Mutations in a minibinder against MIX23

The target is the protein MIX23 from jawed vertebrates. Its site is a largely helical surface, with hydrophobic side chains bordered by charged ones and a loop near the N-terminus. The binder has 64 residues. All structures and binding outcomes here come from computation, not measurement.

Target sequence: MAAPSGGVNCEEFAEFQELLKVMRTIDDRIVHELNTTVPTASFAGKIDASQTCKQLYESLMAAHASRDRVIKNCIAQTSAVVKNLREEREKNLDDLTLLKQLRKEQTKLKWMQSELNVEEVVNDRSWKVFNERCRIHFKPPKNE

Starting binder: SPDPFAAISIPVLAELLERGRSPRILRAALRITPPDVSGYPLGVQRRVRRLLRRLERRIAELEQ

A model of the two together, with the target as the first chain:
């Protein structure tokens, strides 16, 4: 498989989805670190807890930004393919191969767009745990 | 300063490699996730570099 620069393969939906599943596993590790390294009520460790929460906050932001970038990049690439296929089909209305290719790419585009909805659910879950464990140690910047 | 996301993500991907997950997908995830572990003890850095070498070697074997 000849992957695009950066190793992301938007042409095969199964690979795109598996990449997202792998990247989402990183959230599970961050949640585990939140539950095991952030004390619920230790005054002796308050400064260390604040720094740990800051680091985990930055990790969640980076993890979510990375996945969002992958999804939106593949949506843009697939949207461009759909547009090109529509233009070619208009020139060759009787070409059933073009029609089949267009339907396949349109379906893939819908599936990729739905991954943004899955992201919202995953992200909300991770942030819920972060807020529960870190709200007494760390206040996120306002623009989140 | 060290990137805490890289320090968390790389061991996860190495564990997934050991469980037989697709090396090609794991390499893609690593390239999207910048690998900077310079703020960790040297033993951790060496383990991560070794795991990255194993990942690249396995990908090369599968792509023969």
């Amino acid at each position: 498989m000849a992957a695009p620069s950066g190793g992301v393969n938007c042409e095969e939906f199964a690979e795109f989805q598996e990449l997202l599943k792998v990247m989402r596993t990183i959230d599970d590790r961050i949640v585990h670190e939140l539950n095991t390294t952030v004390p619920t009520a230790s005054f002796a460790g308050k400064i260390d807890a604040s720094q740990t929460c800051k680091q985990l906050y930055e990790s969640l932001m980076a993890a979510h930004a990375s996945r969002d970038r992958v999804i939106k990049n593949c949506i843009a690439q697939t949207s461009a393919v759909v547009k090109n296929l529509r233009e070619e089909r208009e020139k060759n209305l009787d070409d059933l191969t073009l029609l089949k290719q267009l339907r396949k790419e349109q379906t893939k585009l819908k599936w990729m767009q739905s991954e943004l909805n899955v992201e919202e659910v995953v992200n909300d879950r991770s942030w819920k745990v972060f807020n529960e464990r870190c709200r007494i140690h760390f206040k996120p910047p306002k623009n989140e | 300063s060290p990137d805490p996301f890289a320090a968390i993500s790389i061991p996860v991907l190495a564990e997934l490699l050991e469980r037989g997950r697709s090396p090609r997908i794991l390499r893609a995830a690593l390239r999207i996730t910048p690998p900077d572990v310079s703020g960790y003890p040297l033993g951790v850095q060496r383990r991560v570099r070794r795991l990255l070498r194993r990942l690249e070697r396995r990908i090369a074997e599968l792509e023969q």

Each mutant alters the binder and is compared with its parent, the incumbent, meaning the best design so far.

1. Threonine 33 to asparagine changes a loop residue with no stable target contact. Through this mutation, predicted affinity rises sharply. Asn33 brushes target Ala62, Ala63 and Ser66. Its amide may suit this small, partly polar patch, though such light contacts hardly explain so large a gain. The mutant becomes the incumbent.

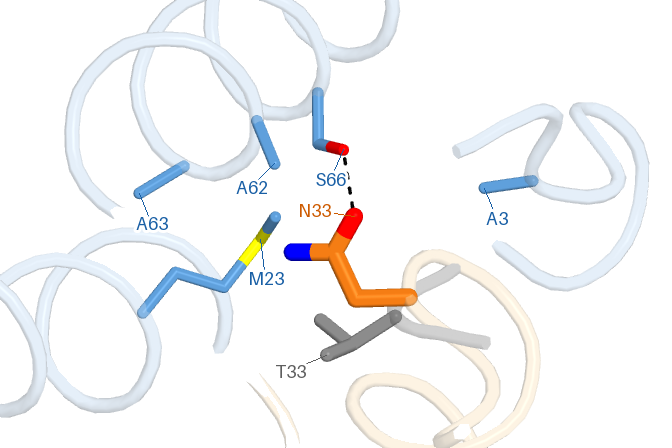
Threonine 33 to asparagine, with the old side chain gray, the new one orange, and target residues including Ala62, Ala63 and Ser66 blue. Each close-up shows one of several predicted models, with close polar atoms joined by dashes; only those that persist from model to model count as bonds in the text.

2. Leucine 26 to histidine and alanine 29 to valine both fall in helix 2. Leu26 rests against target Val22, while Ala29 grazes target Leu19, Val22 and Met23. The predicted binding outlook is strongly negative. No reliable bound arrangement emerges. Polarity or extra bulk may disrupt this hydrophobic contact, but the mutations' effects cannot be separated.

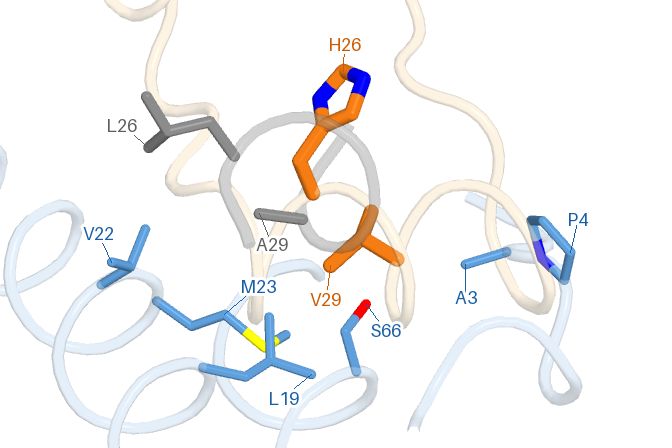
Leucine 26 to histidine and alanine 29 to valine, overlaid on the incumbent's pose near target Leu19, Val22 and Met23.

3. Arginine 31 to glutamate reverses a charge in helix 2, where the incumbent's arginine makes no persistent target contact. Edited this way, the binder is predicted to bind far less strongly. Glu31 only skims target Gly6 and Gly7. A negative charge may be unwelcome here, but the contacts do not show why.

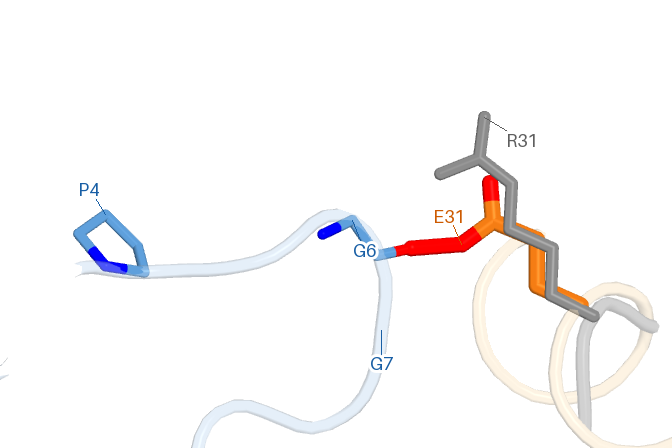
Arginine 31 to glutamate beside target Pro4, Gly6 and Gly7.

4. Isoleucine 8 to valine shortens a helix 1 side chain that lies against target Arg29 and Ile30. With this mutation, the binder is expected to bind much less tightly. Its placement becomes uncertain, suggesting that isoleucine's extra carbon supplies packing that helps seat the helix.

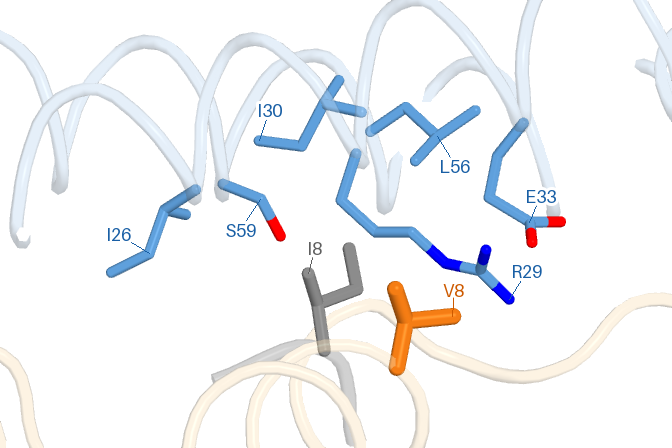
Isoleucine 8 to valine near target Ile26, Arg29 and Ile30.

5. Leucine 16 to threonine accompanies asparagine 33 to valine. Leu16, in helix 1, presses on target Val22 and Thr25, while Asn33 lightly meets target Ala62, Ala63 and Ser66. The computed call is that binding is far down. There is no dependable pose to inspect. Losing leucine's hydrophobic reach, asparagine's amide or both could be responsible.

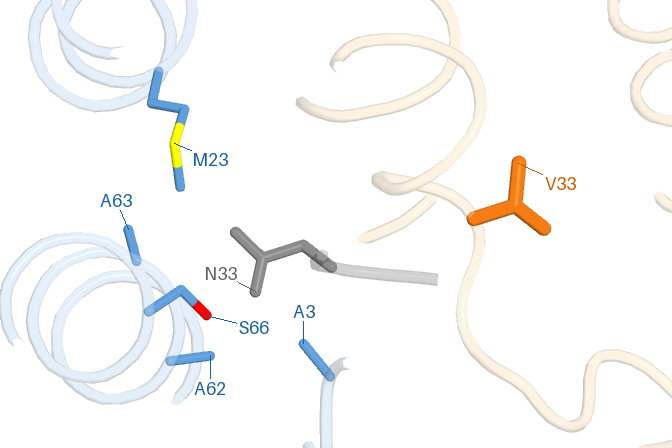
Asparagine 33 to valine, overlaid on the incumbent's pose near target Ala62, Ala63 and Ser66.

6. Phenylalanine 5 to leucine accompanies isoleucine 8 to threonine. Loop residue Phe5 contacts target Ile26, Ser59, Ala62 and Ala63, with a backbone hydrogen bond to Ser59, and Ile8 meets target Arg29 and Ile30. Predicted binding after these mutations is reduced. Neither replacement holds a stable contact, plausibly because both are smaller, and binder Pro4 leaves target Gln55. Binder Tyr40 now meets that glutamine and binder Ile32 gains a backbone hydrogen bond to target Ser66, apparently without compensating.

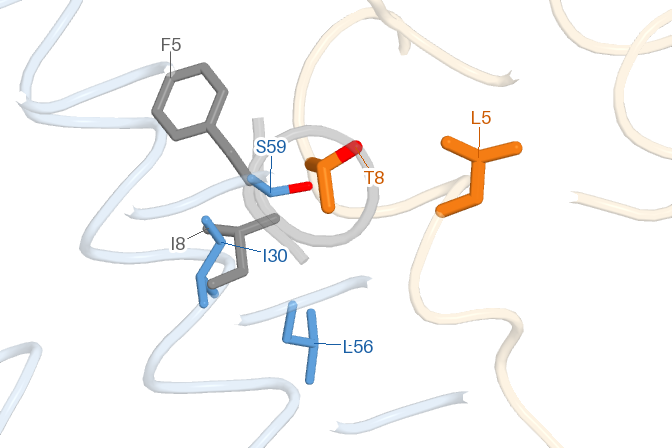
Phenylalanine 5 to leucine and isoleucine 8 to threonine, with the incumbent overlaid on the new pose near target Ile30, Leu56 and Ser59.

7. Leucine 26 to phenylalanine puts an aromatic ring where leucine meets target Val22. Through this change, predicted affinity falls steeply. The mutant cannot be placed reliably. Phenylalanine is still hydrophobic, so size or shape is the likelier problem, as it may also be for histidine here.

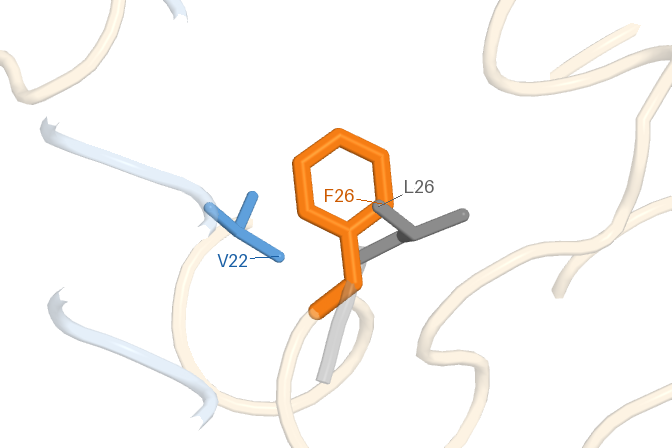
Leucine 26 to phenylalanine, overlaid on the incumbent's pose beside target Val22.

8. Leucine 26 to valine comes with arginine 31 to alanine. Leu26 touches target Val22, while Arg31 has no regular partner on the target. The predicted binding outlook is positive. Neither new residue makes a lasting contact, but binder Ile32 gains packing against target Ser66. Smaller side chains may let helix 2 settle better, though neither mutation can be credited alone. Both are carried forward.

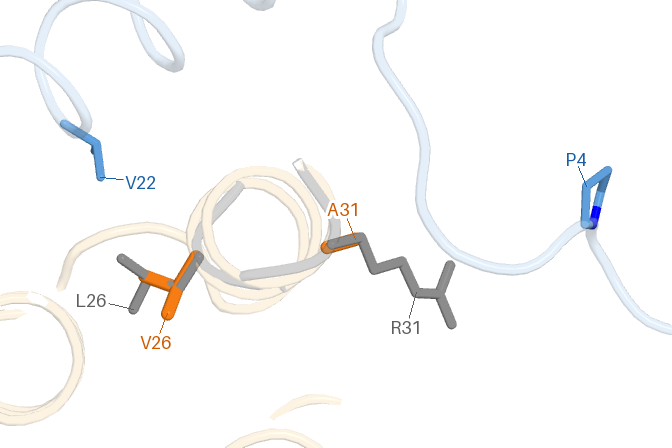
Leucine 26 to valine and arginine 31 to alanine, with target Pro4 and Val22.

9. Isoleucine 8 to valine is now made in the new incumbent, where Ile8 still meets target Arg29 and Ile30. So edited, the binder is predicted to bind less strongly. The valine retains target Arg29 but loses Ile30, suggesting that it is too short to span both.

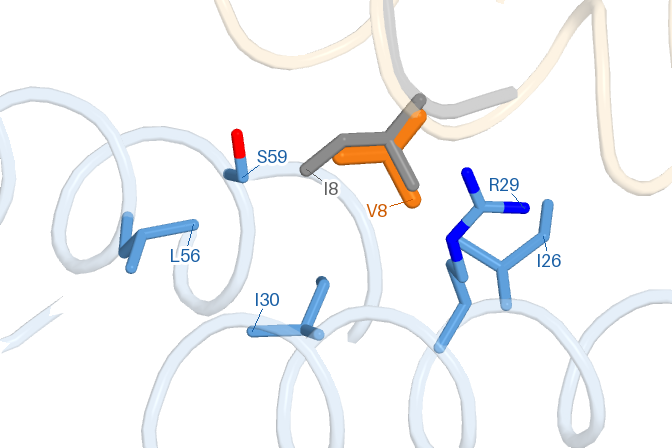
Isoleucine 8 to valine beside target Arg29 and Ile30.

10. Alanine 29 to methionine lengthens a helix 2 residue that just reaches target Leu19, Val22 and Met23. With this mutation, the binder is expected to bind less tightly. Met29 lies against target Val22, Met23 and Ile26, and binder Ala28 gains target Leu19. However, binder Phe5, Ser9 and Val12 lose contact with target Ser59, Ile26 and Thr25, respectively. The added bulk may improve local packing while displacing helix 1.

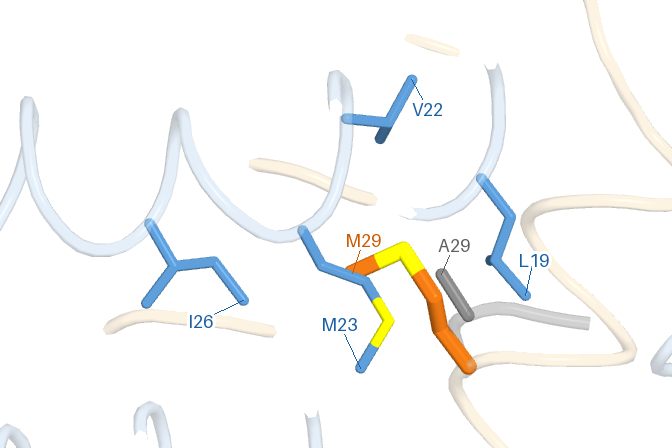
Alanine 29 to methionine among target Leu19, Val22, Met23 and Ile26.

11. Leucine 16 to phenylalanine enlarges the helix 1 residue covering target Val22 and Thr25. The computed call is that binding is down. Phe16 keeps those partners, but binder Ile25 loses target Val22, and binder Pro2 replaces Pro4 against target Gln55. The ring probably shifts the neighboring packing.

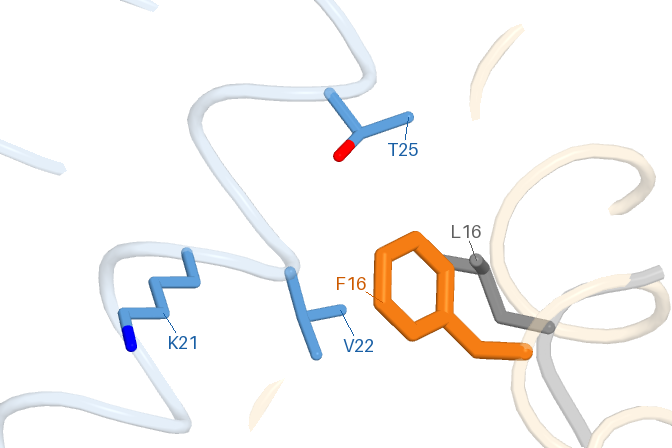
Leucine 16 to phenylalanine beside target Lys21, Val22 and Thr25.

12. Arginine 21 to lysine alters a loop residue in glancing contact with target Glu18 and Val22. Predicted binding afterward is essentially unchanged. The lysine forms a salt bridge with target Glu18, so either positive side chain seems adequate. The incumbent keeps arginine.

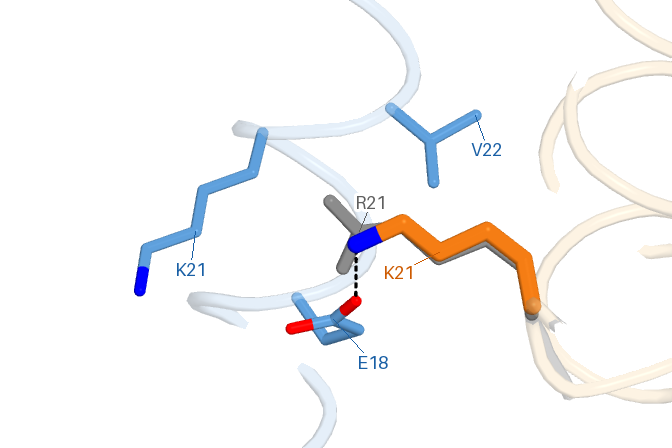
Arginine 21 to lysine near target Glu18 and Val22.

13. Isoleucine 25 to glutamine changes a helix 2 residue nestled among target Glu15, Glu18, Leu19 and Val22. Through this mutation, predicted affinity drops sharply. No trustworthy pose results. A polar amide probably substitutes poorly for a hydrocarbon against leucine, valine and the glutamates' carbon stems.

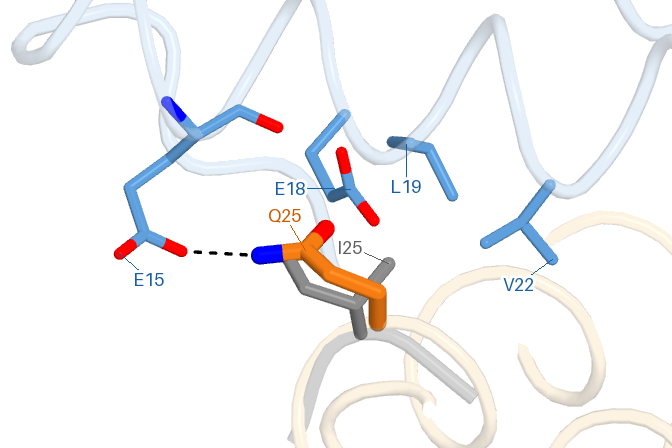
Isoleucine 25 to glutamine among target Glu15, Glu18, Leu19 and Val22.

14. Proline 11 to isoleucine replaces a helix 1 residue with no sustained target contact. The predicted binding outlook is strongly positive. Ile11 only grazes target Arg29, but the binder's N-terminal contacts rearrange. Its Asp3 hydrogen-bonds to target Thr52, its Phe5 leaves target Ile26 and Ser59 for Glu33 and Val38, and its Pro4 releases target Gln55. Proline lacks the backbone hydrogen used in helical bonding, so replacing it may regularize the helix and redirect the preceding loop. This mutant becomes the incumbent.

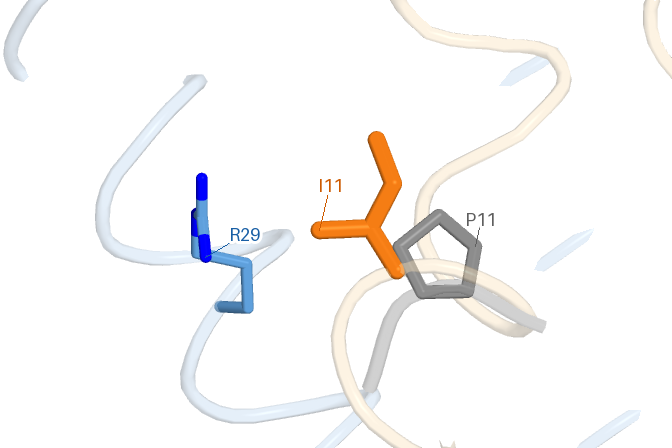
Proline 11 to isoleucine beside target Arg29.

15. Serine 9 to valine changes a small helix 1 residue resting on target Ile26. With this edit, the binder is predicted to bind less strongly. Val9 keeps that contact, but binder Asp3 loses its hydrogen bond to target Thr52, and Phe5 loses target Glu33 and Val38. A branched side chain here may disturb the loop's position.

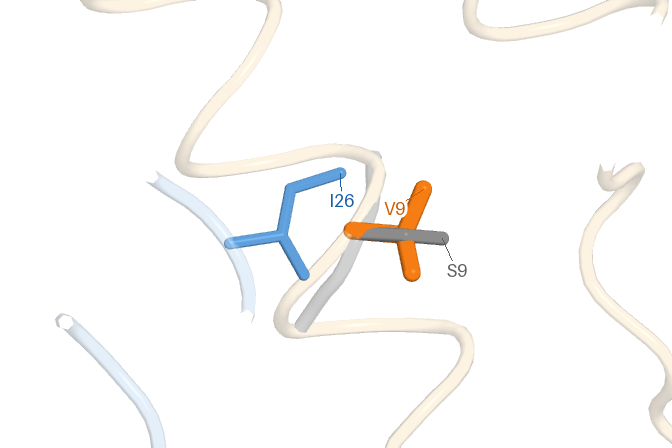
Serine 9 to valine beside target Ile26.

16. Arginine 24 to leucine joins isoleucine 25 to tyrosine in helix 2. Arg24 forms a salt bridge with target Glu15, and Ile25 sits against target Glu15, Glu18, Leu19 and Val22. With both mutations, the binder is expected to bind far less tightly. Its bound position is unresolved. The lost charge, the bulky ring or both may be the cause.

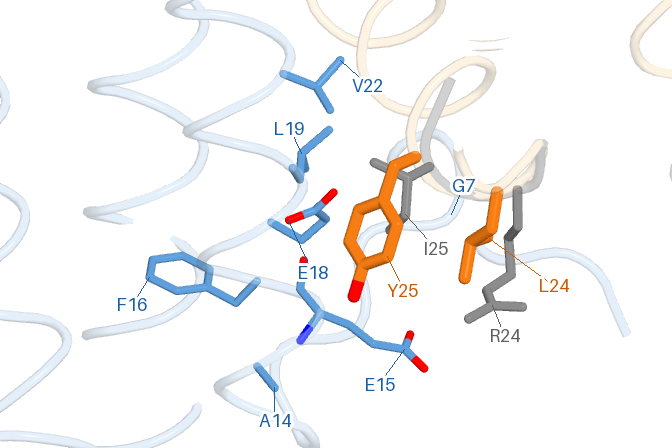
Arginine 24 to leucine and isoleucine 25 to tyrosine, overlaid on the incumbent's pose near target Glu15, Glu18, Leu19 and Val22.

17. Phenylalanine 5 to histidine comes with serine 9 to tyrosine. Phe5 now contacts target Glu33, Thr37, Val38, Thr52 and Leu56, and Ser9 meets target Ile26. The computed call is that binding is far down. His5 lies against target Ile30, Gln55 and Leu56, Tyr9 retains target Ile26, and binder Asp3 loses its bond to target Thr52. A more polar ring at position 5 or crowding at position 9 could unseat the loop.

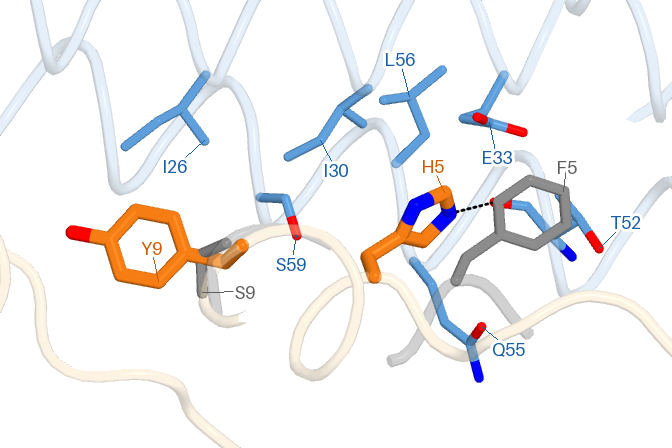
Phenylalanine 5 to histidine and serine 9 to tyrosine near target Ile26, Ile30, Gln55 and Leu56.

18. Isoleucine 25 to serine shrinks the side chain lying against target Glu15, Glu18, Leu19 and Val22. Predicted binding after this mutation is greatly reduced. No convincing complex emerges. As with glutamine, the likely cause is lost hydrophobic packing.

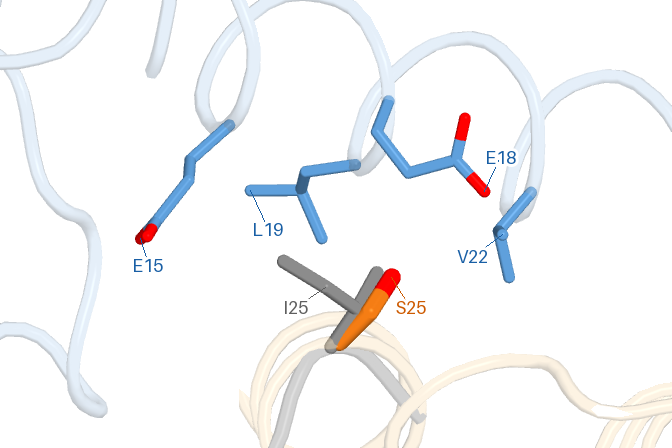
Isoleucine 25 to serine, overlaid on the incumbent's pose near target Glu15, Glu18, Leu19 and Val22.

The best design is mutant 14, which carries proline 11 to isoleucine, leucine 26 to valine, arginine 31 to alanine and threonine 33 to asparagine. It is predicted to bind far better than the starting binder, with a confidently modelled interface.

Final binder: SPDPFAAISIIVLAELLERGRSPRIVRAALAINPPDVSGYPLGVQRRVRRLLRRLERRIAELEQ

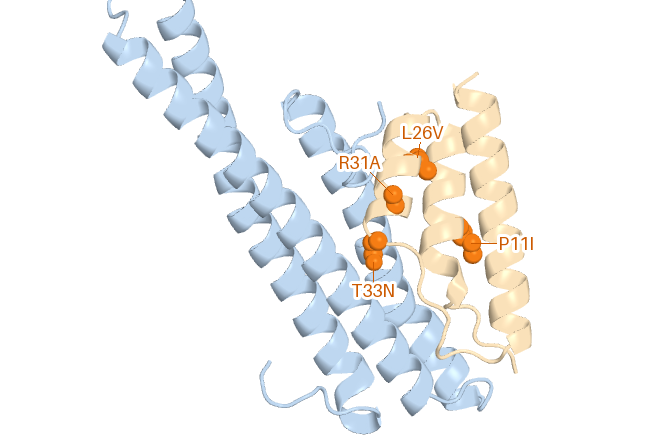
The final complex, with the target pale blue, the binder pale orange and side chains that differ from the start as orange spheres.

Against this target, the predictions favor closely fitted aliphatic side chains: binder Ile8 on target Arg29 and Ile30, binder Leu16 on target Val22 and Thr25, and binder Ile25 on target Leu19 and Val22. Binder Val12, Leu13 and Ile32 extend this surface, though they are untested. Around it, binder Arg21 (or lysine) pairs with target Glu18, binder Arg24 with target Glu15, and the binder's own Glu15 with target Arg29.

Elsewhere on the binder, the predictions favor phenylalanine at 5, a small serine at 9, isoleucine over proline at 11, and asparagine at 33 beside target Ser66, with Val26 and Ala31 supported as a pair. They disfavor shortening Ile8, polar replacements for Ile25, rings at 16 or 26, added bulk at 9 or 29, and glutamate at 31. Extra packing at one position appears not to pay when it costs contacts elsewhere.